Designing a minibinder against a Planctomycetia STAS domain

A phenylalanine in a loop, with a group of methionines nearby, marks this site on the target, a STAS domain-containing protein from Planctomycetia. The binder is a helical miniprotein of 92 residues. Every structure and change in binding described here is a computational prediction, not an experimental observation.

Target sequence: MALNIRNDGDVTILSNFRQLMNDPRYVDSARDVDEQLDQGARKFVMELAGVHETGASFLGVLMTLTREIRRRGGEVVIARPSPQIAQFLVDMHMDDFWDVFRSVDEAQQFYGRHDVE

Starting binder: MTYLERFIKAKTDEERLKIFRERYEIFAKRLGIPPEDAIGLVVDYFDLELDQRLRKEAKDEETKKKLEEENKKQKKLFKETAKKLLEELKKQ

Predicted complex (target, then binder):
């Protein structure tokens, strides 16, 4: 089961993390994100809807994707974390690593689209 | 003050070991994983925070290059510290 990737304007939305967590091979998700970066994507949203279980694999995936994106000049934020995910990040002292939004629309507004006129 | 800020400001290897150990013990305990796996996650955690600080602080190309070189040295220090801690675990 692969990470779901969609583009809405210049924002790339990563989703389906619940299904990804059932896959022992998170390295494939990093490769998929690298392909988006190769194509010029630089604004990412990790949509965490439906993820309620936390652990080393989940944290590892979040950190791996974030590190890959940020190393290549991208930005990444979190949208729709469950209360369990939000508390998990607080407990790990990682709650300030990402801007967090209640919806993908709010995350897209954060990135803001500049008129190119 | 964050763990990264404490690590960067540390003046001795013993201080860096202590700070890193505090962080990986939190990871090991909260995640229910072996200490050696937690150490690896802490390296990734510090790398991530350090890169984020570079992007926020670099305002021109010359400053960016200086910070990138400093960050390379810091990342090497993360790995050296992690190696020492892994060796401590092997002696137990």

At the start, the binder's second helix lies against the target's Met92, and its third crosses the target's Met63, Arg67 and Phe97. Each step mutates the working design, meaning the best variant up to that point.

Step 1, R30S in the second helix, leaves predicted affinity about the same and is not kept. Serine gives up the arginine's salt bridge to the target's Asp91 but still touches Met92, which suggests that the bridge contributes little here.

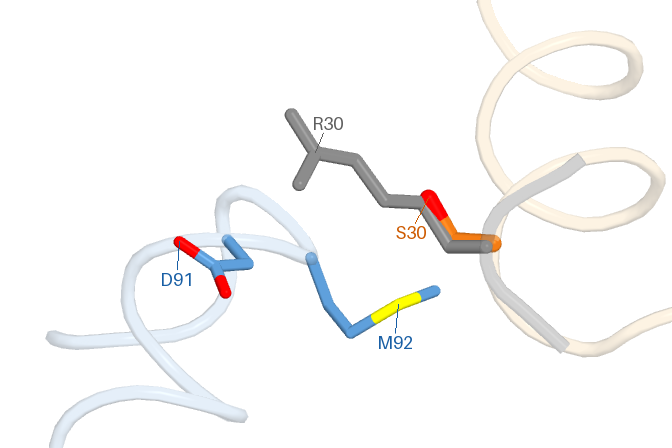
R30S beside Asp91 and Met92, with the old side chain in gray, the new one in orange and target residues in blue. In every panel, a dashed line is a polar contact in that particular model; some don't hold up in repeat predictions, and the text doesn't count them.

Step 2, L48W in the third helix, comes out far behind in the prediction. The leucine sits among the target's Met63, Thr66, Arg67 and Phe97. The variant cannot be placed reliably on the target, so overcrowding by tryptophan is only a plausible explanation.

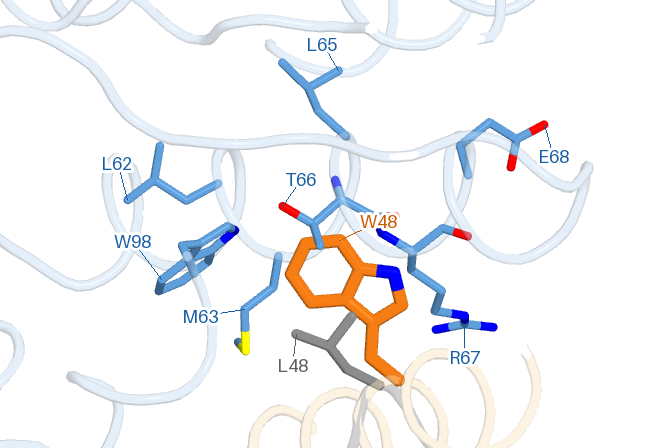
L48W laid onto the earlier design's pose, near target residues including Met63, Thr66, Arg67 and Trp98.

Step 3, R30K, is predicted to boost binding and becomes the working design. Lysine rests against the target's Asp91 and Met92 without the salt bridge that arginine makes. Its flexible chain may fit this spot better, though the contacts do not clearly explain the gain.

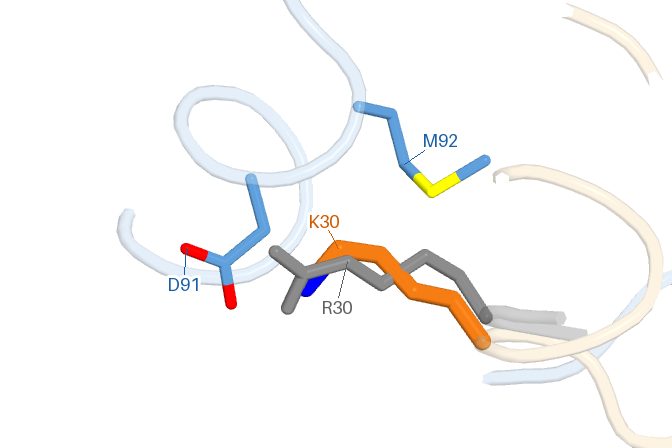
R30K next to the target's Asp91 and Met92.

Step 4 combines L41F/Y45N/L48Y in the third helix, and predicted affinity is lower. The binder's Phe41 adds contact with the target's Met63, and Tyr48 hydrogen-bonds to the target backbone at Met63 and Thr64. Asparagine at 45, however, loses the tyrosine's contact with the target's Met94 and its bond to the His93 backbone. No single mutation can be blamed, and none is kept.

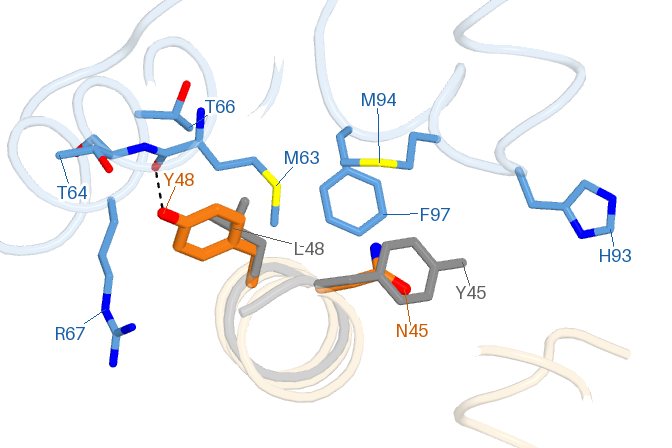
L48Y and Y45N with target residues including Met63, Thr64, His93, Met94 and Phe97.

Step 5, D44F in the third helix, comes out far ahead in the prediction and is carried forward. Aspartate touches the target's Met63 and forms a salt bridge with Arg67, whereas phenylalanine lies against both. A nonpolar group probably suits the methionine's surroundings better than a carboxylate, which is costly to pull out of water. The binder's Tyr3 and Arg23 also pick up contacts with the target's His93.

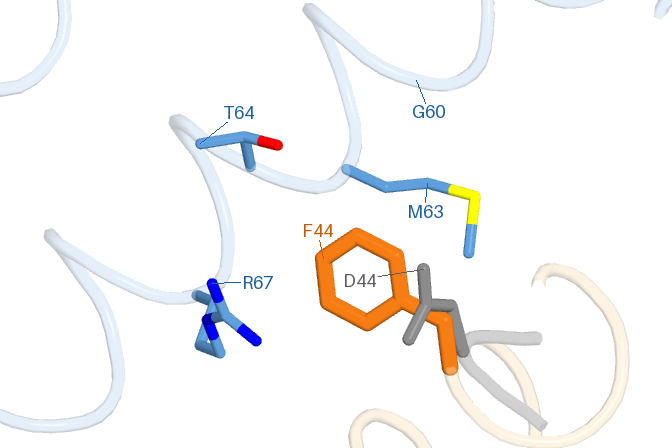
D44F facing the target's Gly60, Met63, Thr64 and Arg67.

Step 6, L41F alone, is predicted to diminish binding. Leucine only grazes the target's Ala56 and Met63, while phenylalanine presses on both and reaches Leu59 and Gly60. The added contact does not account for the loss, though the ring may be too bulky for the gap. Leucine stays.

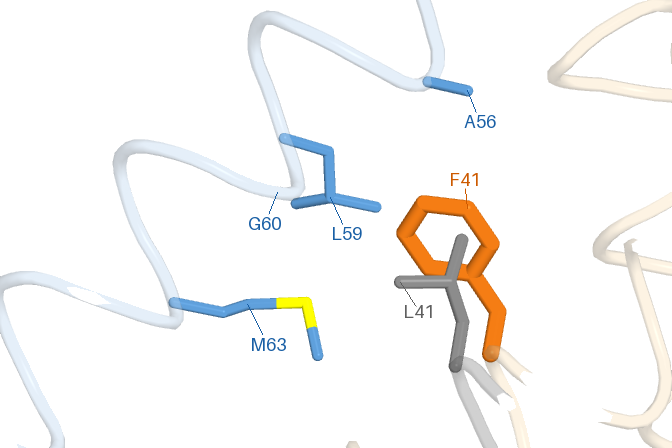
L41F against the target's Ala56, Leu59, Gly60 and Met63.

With L48Q in step 7, predicted affinity is far lower. Glutamine still meets the target's Arg67 and Phe97, but trades nonpolar contact with Met63 for a hydrogen bond to its backbone. That bond seemingly cannot repay the cost of putting an amide in a greasy place.

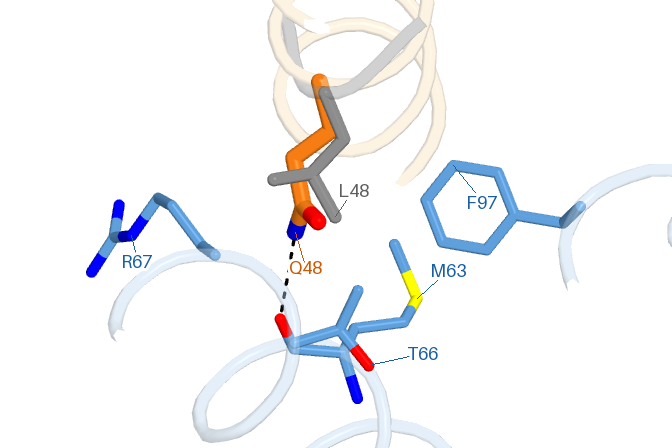
L48Q among the target's Met63, Thr66, Arg67 and Phe97.

Step 8, F27Y/L41V/F44N, falls far behind in the prediction. On the binder's second helix, Tyr27 keeps the contact with the target's Met92, bonds to its backbone and reaches Met94. Valine at 41, like leucine, makes only glancing contact, and asparagine at 44 lets go of the target's Arg67. A polar residue at 44 is a likely liability given step 5, but its effect is not isolated.

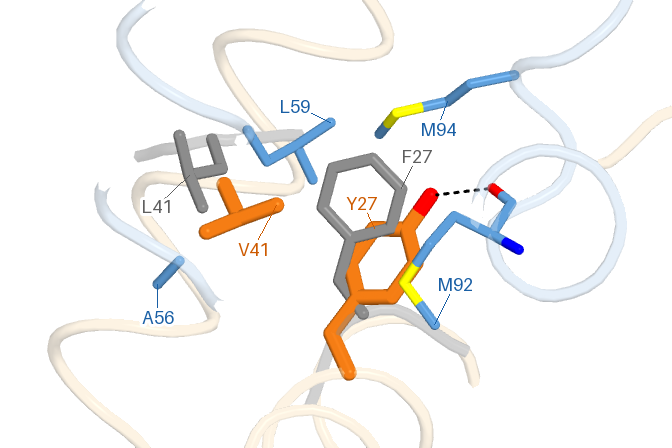
F27Y and L41V with the target's Ala56, Leu59, Met92 and Met94.

Step 9, F44M/Y45A/D51E in the third helix, gives higher predicted affinity, and all three mutations enter the working design. Methionine keeps the contact with the target's Met63 but not Arg67. Alanine still touches the target's Phe97, giving up the tyrosine's reach to Met63 and Met94, and neither acid at 51 engages the target steadily. Elsewhere, the binder's Lys30 gains a salt bridge to Asp91, its Leu48 meets Thr66, and its Gln52 bonds to the Asp96 backbone, while its Arg23 loses hydrogen bonds to the target backbone. Smaller side chains may let the helices settle differently, but the credit here belongs to the set.

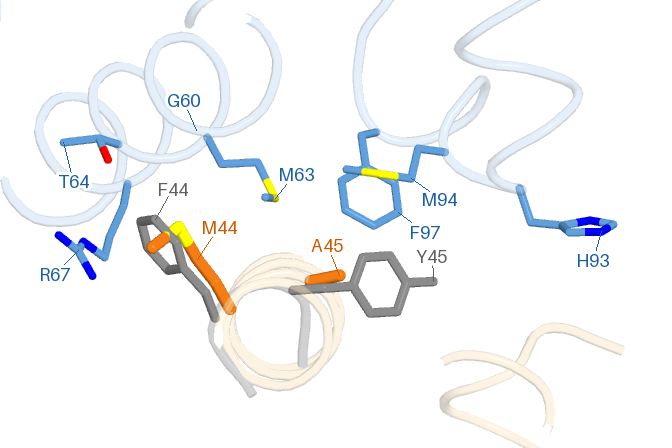
F44M and Y45A near target residues including Met63, Arg67, Met94 and Phe97.

Step 10, R23Y/L48P/E49S, is predicted to diminish binding sharply. In the second helix, tyrosine replaces a loosely engaged arginine and bonds to the target backbone at Met92 and His93. Serine keeps the glutamate's contact with the target's Phe97, while proline loses the leucine's contact with Met63. Proline also tends to disrupt helices, making it the likeliest cause, though an unproven one.

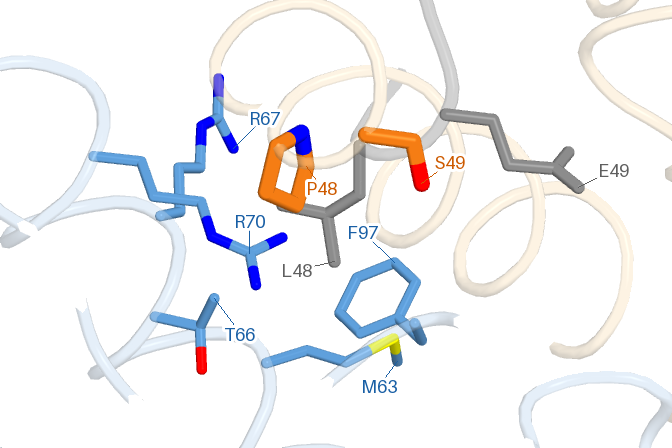
L48P and E49S with the target's Met63, Thr66, Arg67, Arg70 and Phe97.

Step 11, the reversion M44F, comes out behind in the prediction. The ring extends beyond the target's Met63 to Thr64 and Arg67, but the binder's Phe27 parts from the target's Leu59 and Met94, and its Leu41 from Ala56. This isolates methionine as the preferred residue in this background, perhaps because its flexibility lets the rest of the interface close.

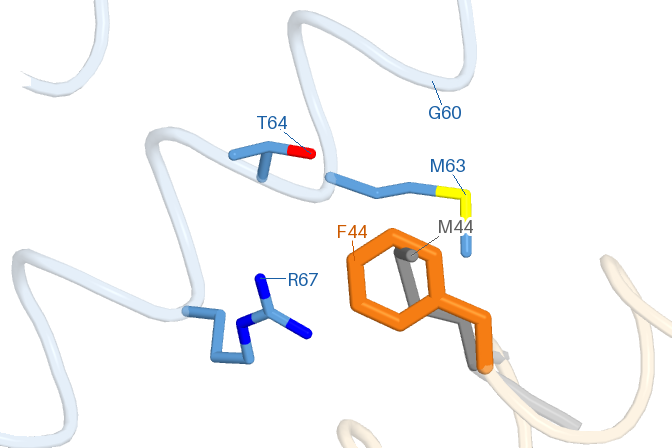
M44F beside the target's Gly60, Met63, Thr64 and Arg67.

In step 12, A45D makes predicted affinity much lower. Aspartate touches the target's Phe97 just as alanine does, but a charge beside that ring is probably hard to accommodate. The binder's Phe27 also loses the target's Met94, and its Leu41 loses Ala56.

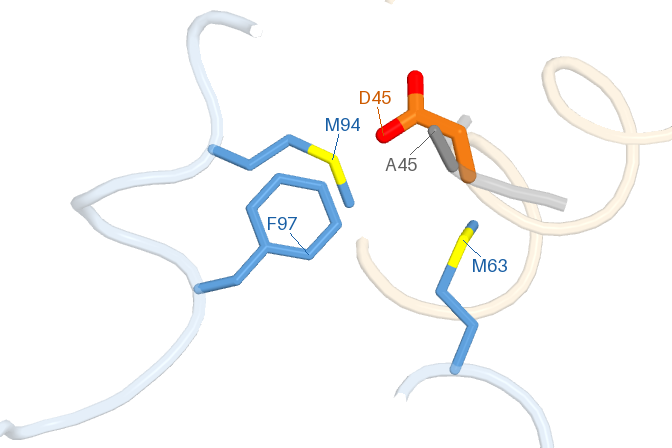
A45D near the target's Met63, Met94 and Phe97.

Step 13, I26V in the second helix, comes out roughly level in the prediction and is not adopted. Valine preserves the contact with the target's Met92 and adds His93, while the binder's Gln52 loses its bond to the target's Asp96 backbone.

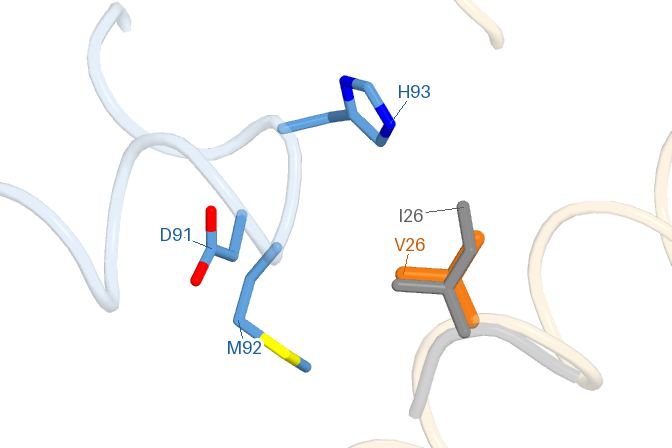
I26V alongside the target's Asp91, Met92 and His93.

Step 14, E49W in the third helix, is predicted to diminish binding greatly. Both side chains lie against the target's Phe97, but with tryptophan the binder's Phe27 leaves the target's Leu59 and Met94, and its Lys30 loses the salt bridge to Asp91. The large ring may shift the binder enough to loosen the second helix's hold.

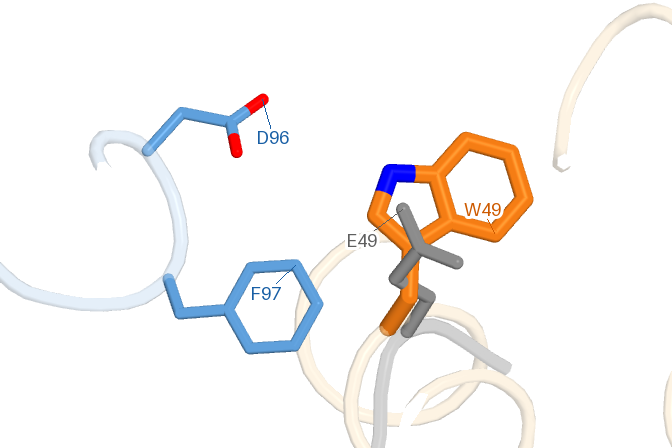
E49W by the target's Asp96 and Phe97.

For L48F in step 15, predicted affinity is lower. Phenylalanine retains all the leucine's partners and also reaches the target's Met94 and Trp98. Meanwhile the binder's Phe27 loses Met94, its Ala45 loses Phe97, and its Gln52 loses the Asp96 backbone. The ring appears to find room at the expense of other contacts.

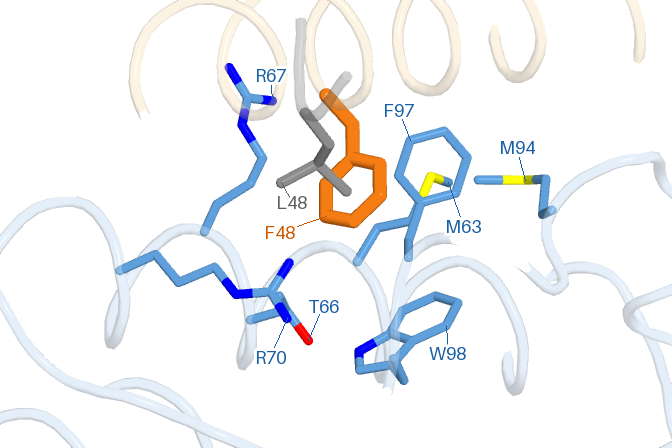
L48F among target residues including Met63, Thr66, Met94, Phe97 and Trp98.

Step 16, I33V/E49V/R55H, comes out behind in the prediction. In the binder's loop, the shorter Val33 only brushes the target's Ala56, while valine at 49 maintains contact with the target's Phe97. Further along the third helix, histidine loses the arginine's hydrogen bond to the target's Gly74 backbone. Either weakened contact could matter, and the mutations cannot be judged separately.

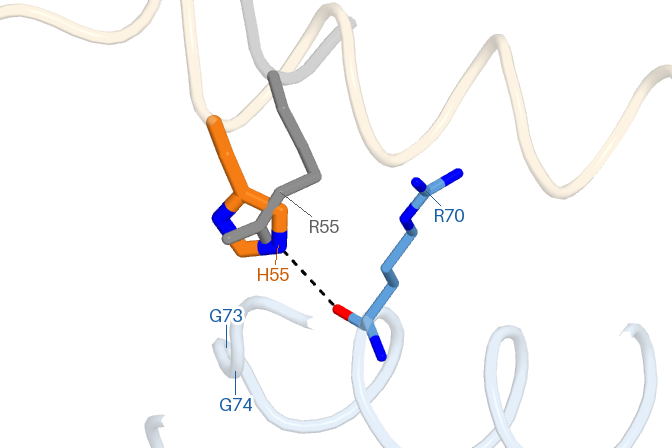
R55H near the target's Arg70, Gly73 and Gly74.

Step 17, I26L, leaves predicted binding essentially unchanged, so isoleucine stays. Leucine meets the target's Met92 as isoleucine does, although the binder's Phe27 slips off the target's Met94. Losing that contact is therefore unlikely, by itself, to explain the setbacks in other steps.

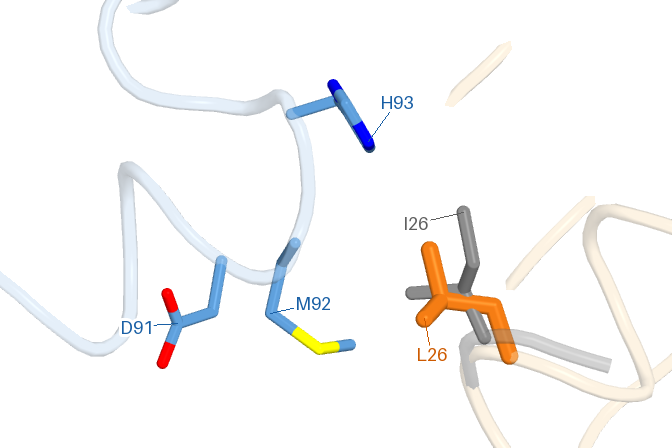
I26L with the target's Asp91, Met92 and His93.

The best design overall is the one from step 9. It carries R30K/D44M/Y45A/D51E relative to the start and comes out far ahead of it in the prediction, with a confidently modelled interface.

Final binder: MTYLERFIKAKTDEERLKIFRERYEIFAKKLGIPPEDAIGLVVMAFDLELEQRLRKEAKDEETKKKLEEENKKQKKLFKETAKKLLEELKKQ

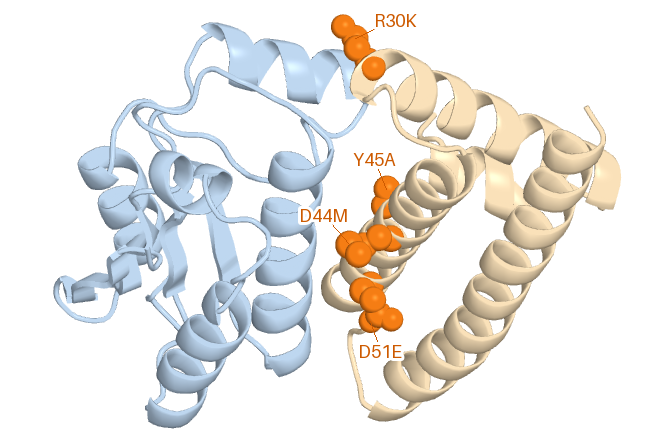
The whole final complex, with the target in pale blue, the binder in pale orange and side chains that differ from the start as orange spheres.

The predictions favor a binder that covers the target's Met63 and Phe97 with nonpolar side chains of moderate size. Binder position 48 does best with leucine, ahead of aromatic rings and glutamine. Position 44 favors a hydrophobic residue, with phenylalanine far ahead of aspartate and methionine better still in the final background. Alanine serves at 45, though it is never tested alone, and leucine is preferred to phenylalanine at 41.

Around the target's Met92, the favored design uses its own Phe27 and Leu31 for nonpolar contact, accepts isoleucine, valine or leucine at 26, and places lysine at 30 beside the target's Asp91. Its Ile33 covers the target's Ala56, and its Gln52 and Arg55 supply hydrogen bonds to the target backbone. The predictions argue against aspartate at 44 or 45, extra bulk at 41, 48 or 49, and probably proline within the third helix. They also discourage choosing a side chain just because it touches more of the target.